User: The target is a type I restriction-modification system methyltransferase subunit, possibly just one domain of it: MAETNTSNVGFEKQIWDAACVLRGNLDASEYKSVVLGLIFLKYISDRFEVKYQELVDEGDGFEEDKDEYTAENIFFVPENARWSVIAAAAHTSEIGTVIDDAMRAIEQENKRLKDILPKNFARQELDKRRLGDVVDLFTNIQR
The starting binder is an antibody Fv: VH: EVQLVESGGGLVQPGGSLRLSCAASGFIFLQYQMSWVRQAPGKGPEWVANIYADGKNKHYVDSVKGRFTISRDNAKNSLYLQMNSLRAEDTAVYYCARFNSNYKYFDYWGQGTLVTVSS VL: DIQMTQSPSSLSASVGDRVTVTCRASEFIRSNLNWYQQKPGKAPKVLIYAADNLQSGVPSRFSGSGSGTDFTLTISSLQPEDFATYYCQQSNSYPLTFGQGTKLEIK
How does it sit?

Reply: Every structure and binding change here is computed, with no measurement to confirm it. Numbering runs sequentially along each chain.

VH CDR-H1 lies against target helices around A89, V98 and D101, while CDR-H2 reaches target E63, E64, E79 and S84. VH K104 and the VL loops meet the acidic target loop spanning G61 to D65. This design is the first baseline, and any variant that beats the baseline replaces it.

User: Does VH Q33->V improve predicted binding, or is it a liability?

Reply: It's a predicted liability. In CDR-H1, glutamine packs against target E79 and hydrogen-bonds to it. Valine keeps only the packing, probably leaving the carboxylate short of a partner. VH H59 gains a bond to target E63, but VH I28 and VH Y52 lose contacts.

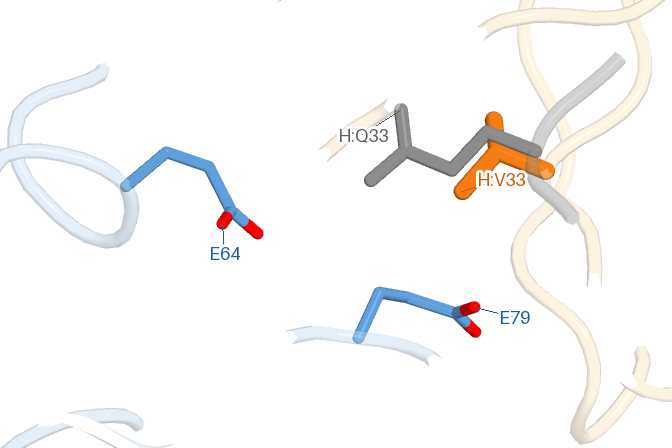
VH Q33->V near target E64 and E79, with the old side chain gray, the new one orange and target residues blue. The close-ups each come from a single predicted structure, whose polar contacts are dashed; the description keeps to bonds found in a majority of the models.

User: Determine whether predicted binding rises after VL S93->N.

Reply: Yes, it rises in the prediction, and this variant becomes the baseline. The CDR-L3 serine has no lasting target contact, and asparagine only grazes target D60 and F62, too little to explain the gain.

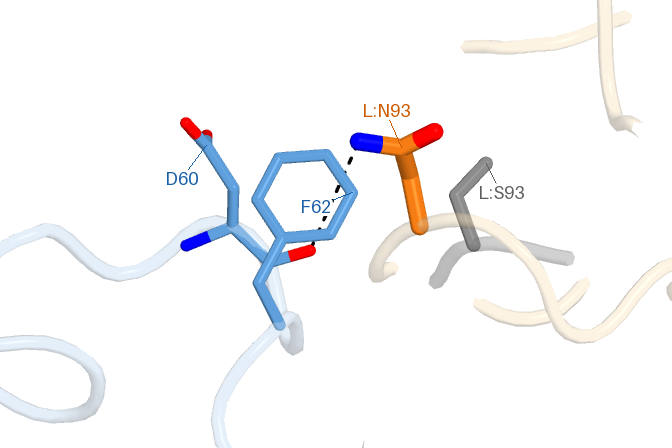
VL S93->N near target D60 and F62.

User: Is the binder expected to be worse than the baseline after VL Y94->K?

Reply: Yes, it's expected to bind far worse. This CDR-L3 tyrosine rests on target G61, whereas the lysine variant cannot be placed reliably. Glycine leaves its backbone exposed, which may suit a flat ring better than a flexible chain.

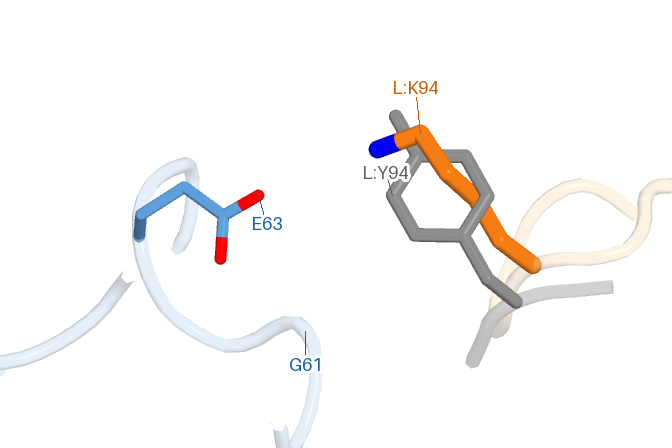
VL Y94->K near target G61 and E63.

User: Identify the impact of VH K104->I on predicted binding strength.

Reply: Predicted strength drops sharply. The CDR-H3 lysine lies against target E64, and with isoleucine the docking becomes uncertain. Losing a positive charge beside an acidic loop is a plausible cause.

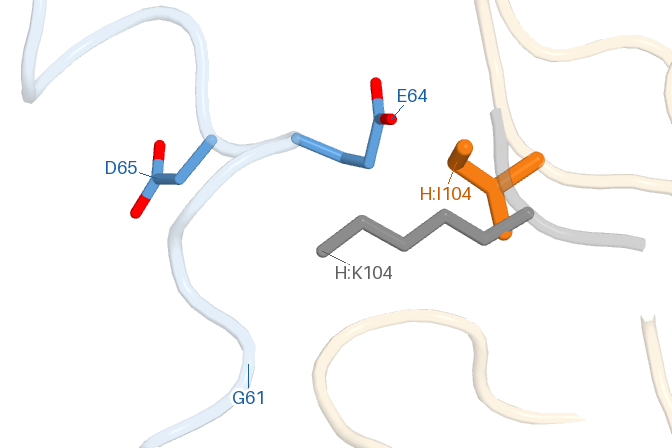
VH K104->I near target G61, E64 and D65.

User: Does VH Y103->V help or hurt?

Reply: It hurts predicted binding badly. This CDR-H3 tyrosine only brushes target E109, and valine makes no stable contact. VH Y52 and VL Y94 also lose contacts, so the ring may support the surrounding loops.

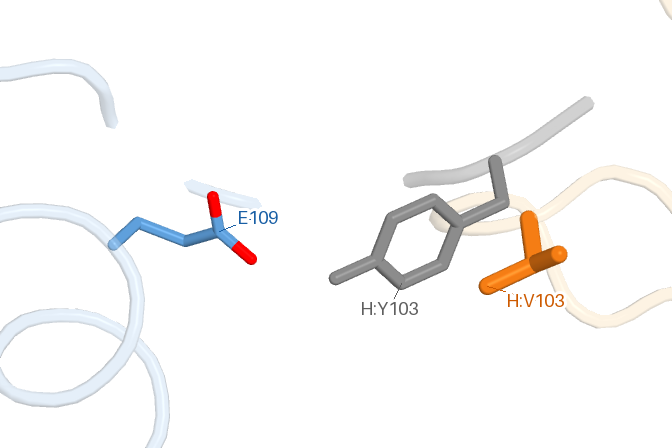
VH Y103->V near target E109.

User: Does binding rise after VH Y52->R?

Reply: No, it's predicted to fall steeply. The CDR-H2 tyrosine packs against the target's own Y52, E63, E64 and E79, and hydrogen-bonds to E63. Arginine yields no dependable pose, so nearby acids apparently don't guarantee that a positive residue fits.

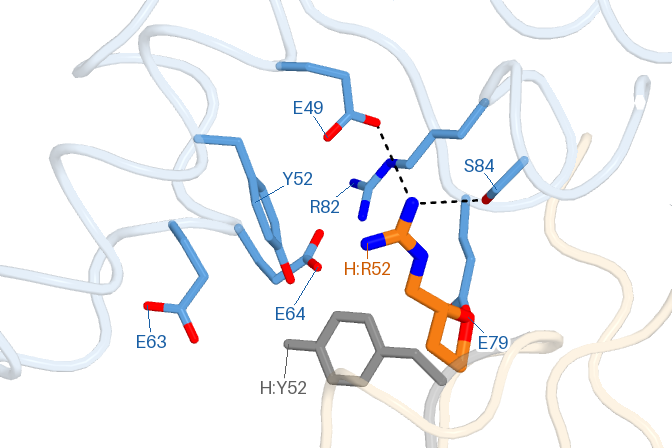
VH Y52->R near target E49, Y52, E63, E64, E79, R82 and S84.

User: Is the binder worse than the baseline after VL R30->Y?

Reply: Yes, its computed binding is much worse. The CDR-L1 arginine forms a salt bridge with target D65. Tyrosine cannot supply that charge, which may be why the variant finds no convincing position.

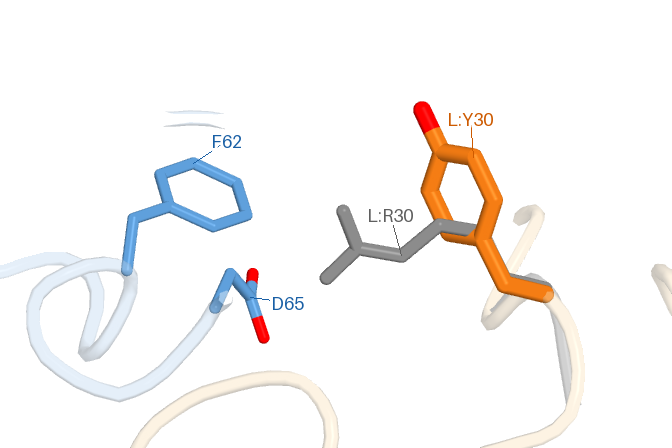
VL R30->Y, laid onto the earlier design's pose, near target F62 and D65.

User: What does VH D54->V do to binding strength?

Reply: Predicted strength increases, and the mutation is carried forward. In CDR-H2, aspartate touches and hydrogen-bonds to target S84, while valine packs against both S84 and V85. This helical patch seems to prefer a nonpolar partner. The gain comes despite VH Y52 losing its contacts with target Y52 and E63, and VL Y94 leaving target G61.

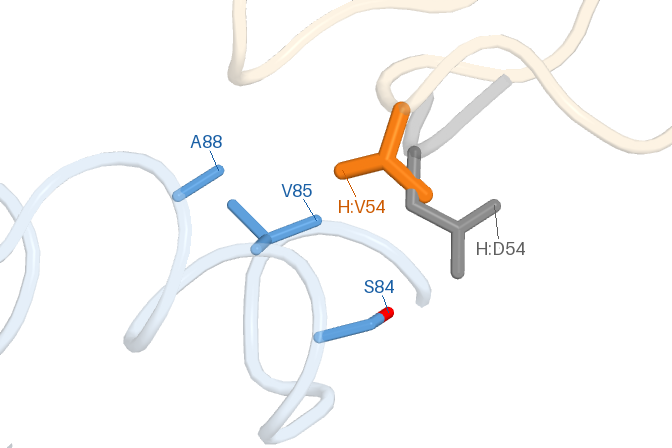
VH D54->V near target S84, V85 and A88.

User: Is VH Y52->K an improvement or a liability?

Reply: It's a serious liability in the prediction. The baseline's tyrosine now hydrogen-bonds to target E64 and leans on E79, but lysine leaves the complex poorly defined. As with arginine, a long, positive side chain seems unsuitable, perhaps because target R82 is nearby.

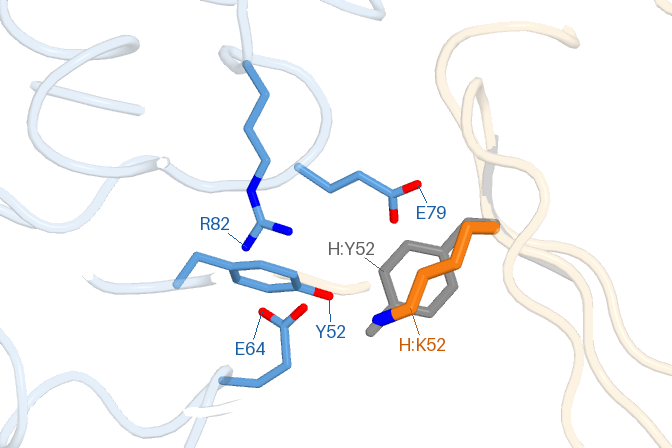
VH Y52->K, laid onto the earlier design's pose, near target Y52, E64, E79 and R82.

User: Determine whether binding rises after VH Q31->S.

Reply: No, computed binding falls a long way. This CDR-H1 glutamine packs against target N80 and hydrogen-bonds to D101. The serine variant has no trustworthy pose, and its side chain is probably too short to span those residues.

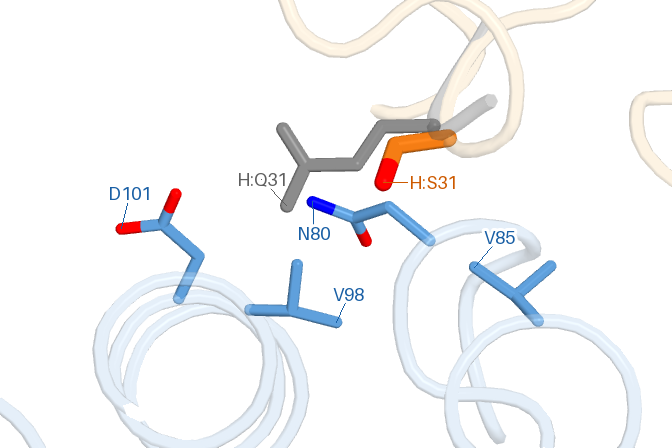
VH Q31->S near target N80, V85, V98 and D101.

User: Does VH N57->S make a worse binder than the baseline?

Reply: No, it's predicted to bind about the same, so the baseline stays. The CDR-H2 asparagine hydrogen-bonds to target Y52, while serine makes no persistent contact, and VH Q31 slips off target N80. Those contacts appear to add little in this baseline.

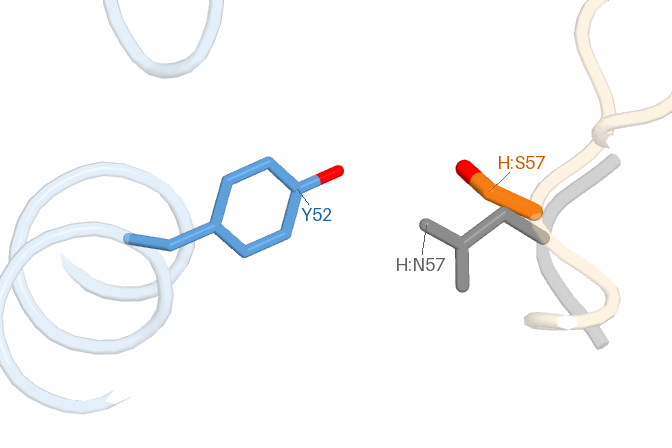
VH N57->S near target Y52.

User: Identify the impact of VH A53->H.

Reply: Predicted binding strength decreases greatly. This CDR-H2 alanine hydrogen-bonds to target E79 through its backbone. With histidine no reliable arrangement emerges, possibly because the ring crowds that close approach.

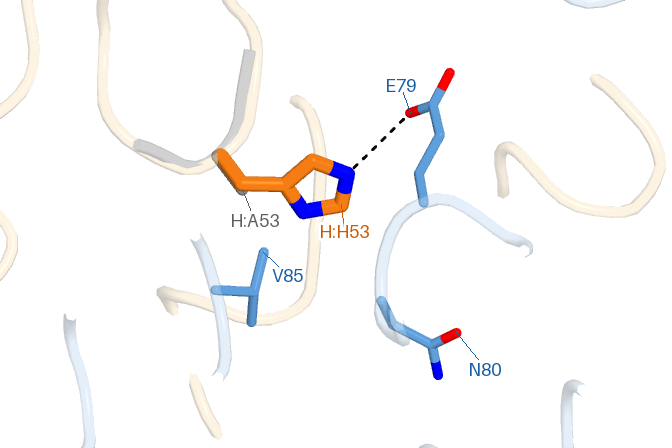
VH A53->H near target E79, N80 and V85.

User: Does VH Y52->Q improve binding, or is it a liability?

Reply: It improves predicted binding and joins the baseline. Glutamine trades the tyrosine's contacts with target E64 and E79 for packing and a hydrogen bond with target Y52. VH Q33 gains a bond to target E64, and VH L30 and V54 reach target A88. A neutral side chain slimmer than tyrosine may let the loops settle closer, without the charge of arginine or lysine.

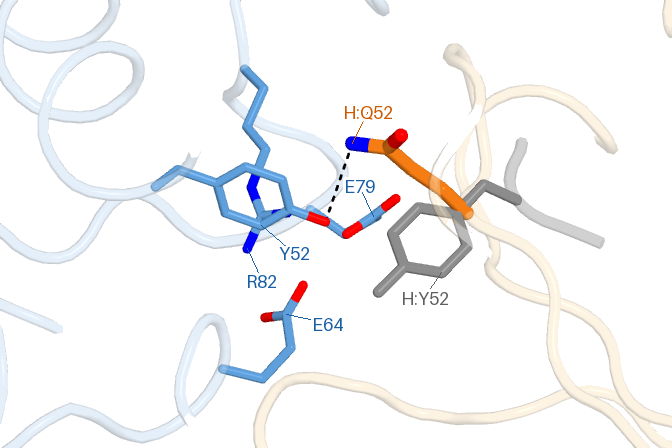
VH Y52->Q near target Y52, E64, E79 and R82.

User: Does binding go up after VH I28->Y?

Reply: No, it's predicted to go down substantially. The CDR-H1 isoleucine packs against target E94 and V98. Tyrosine keeps both, adds target A89 and hydrogen-bonds to T92, while VH N102 gains a bond to target E109. The contacts don't explain the loss, and having more of them is no assurance of a better design.

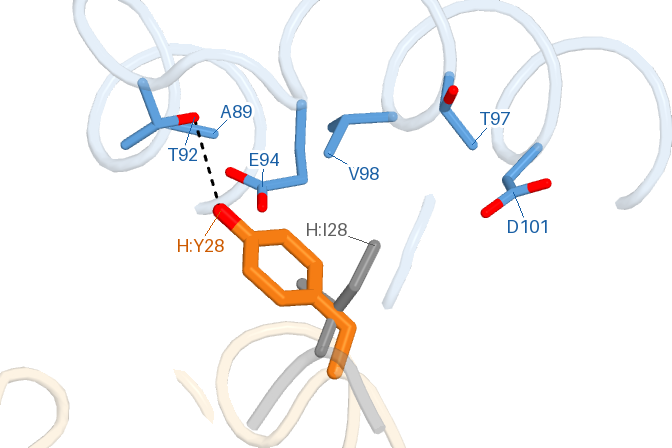
VH I28->Y near target A89, T92, E94, T97, V98 and D101.

User: Is the binder worse than the baseline after VH V54->D?

Reply: Yes, modelled binding is far worse. Restoring aspartate recovers the hydrogen bond to target S84 but gives up valine's packing on V85 and A88. VH L30 also leaves target A88, and VH N57 leaves target Y52. This supports the inference that the patch prefers nonpolar contact.

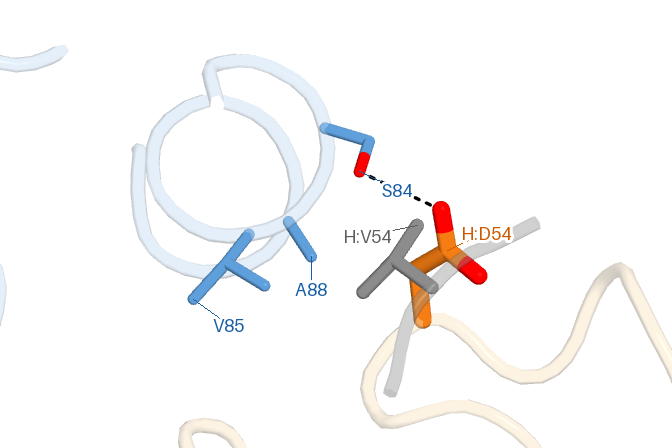
VH V54->D near target S84, V85 and A88.

User: How does VH A53->L affect binding strength?

Reply: It's predicted to decrease markedly. Leucine packs against target E79, N80 and V85, but alanine's backbone bond to E79 disappears. VH L30, Q31 and Q33 lose contacts too. Together with histidine, this suggests that bulk here pushes the loops out of place.

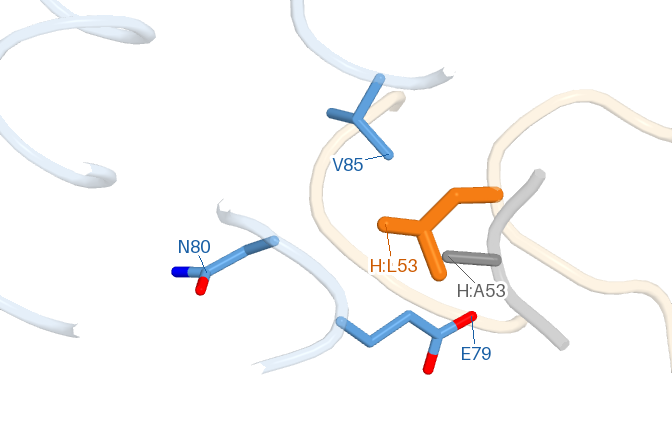
VH A53->L near target E79, N80 and V85.

User: Which design comes out best, and what does this target want?

Reply: The best carries VL S93->N, VH D54->V and VH Y52->Q. Its modelled interface is confident, and it's predicted to bind far better than the start.
Its sequences are: VH: EVQLVESGGGLVQPGGSLRLSCAASGFIFLQYQMSWVRQAPGKGPEWVANIQAVGKNKHYVDSVKGRFTISRDNAKNSLYLQMNSLRAEDTAVYYCARFNSNYKYFDYWGQGTLVTVSS VL: DIQMTQSPSSLSASVGDRVTVTCRASEFIRSNLNWYQQKPGKAPKVLIYAADNLQSGVPSRFSGSGSGTDFTLTISSLQPEDFATYYCQQSNNYPLTFGQGTKLEIK

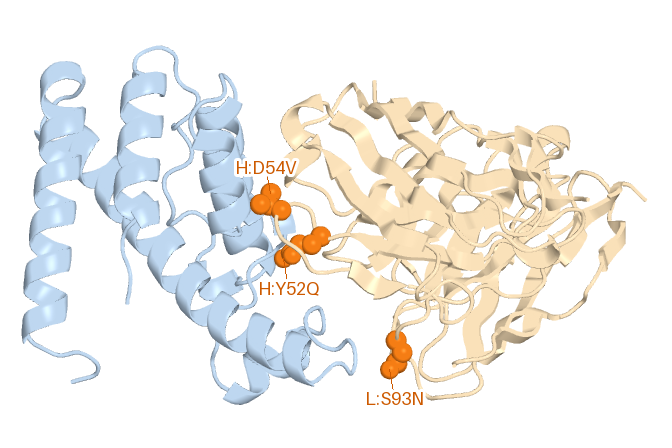
The whole final complex, with the target pale blue, the binder pale orange and side chains that differ from the start as orange spheres.

Against the target's helices, the predictions favor compact nonpolar residues: VH I28 on target V98, and VH V54 on target S84, V85 and A88. They favor neutral glutamines at VH 31, 33 and 52, reaching target D101, E64 and E79, and Y52 respectively. VH 53 does best as a small alanine, with its backbone bonded to target E79.

Along the acidic loop, they favor positive charge at VL R30, which ends up bridging target D65 and D67, and at VH K104 beside target E64. Tyrosine is preferred at VL 94 and VH 103, and asparagine at VL 93, while VH 57 tolerates serine.

They argue against positive charge at VH 52, aspartate at VH 54, shorter side chains at VH 31 and 33, and extra bulk at VH 28 and 53, even when it adds contacts.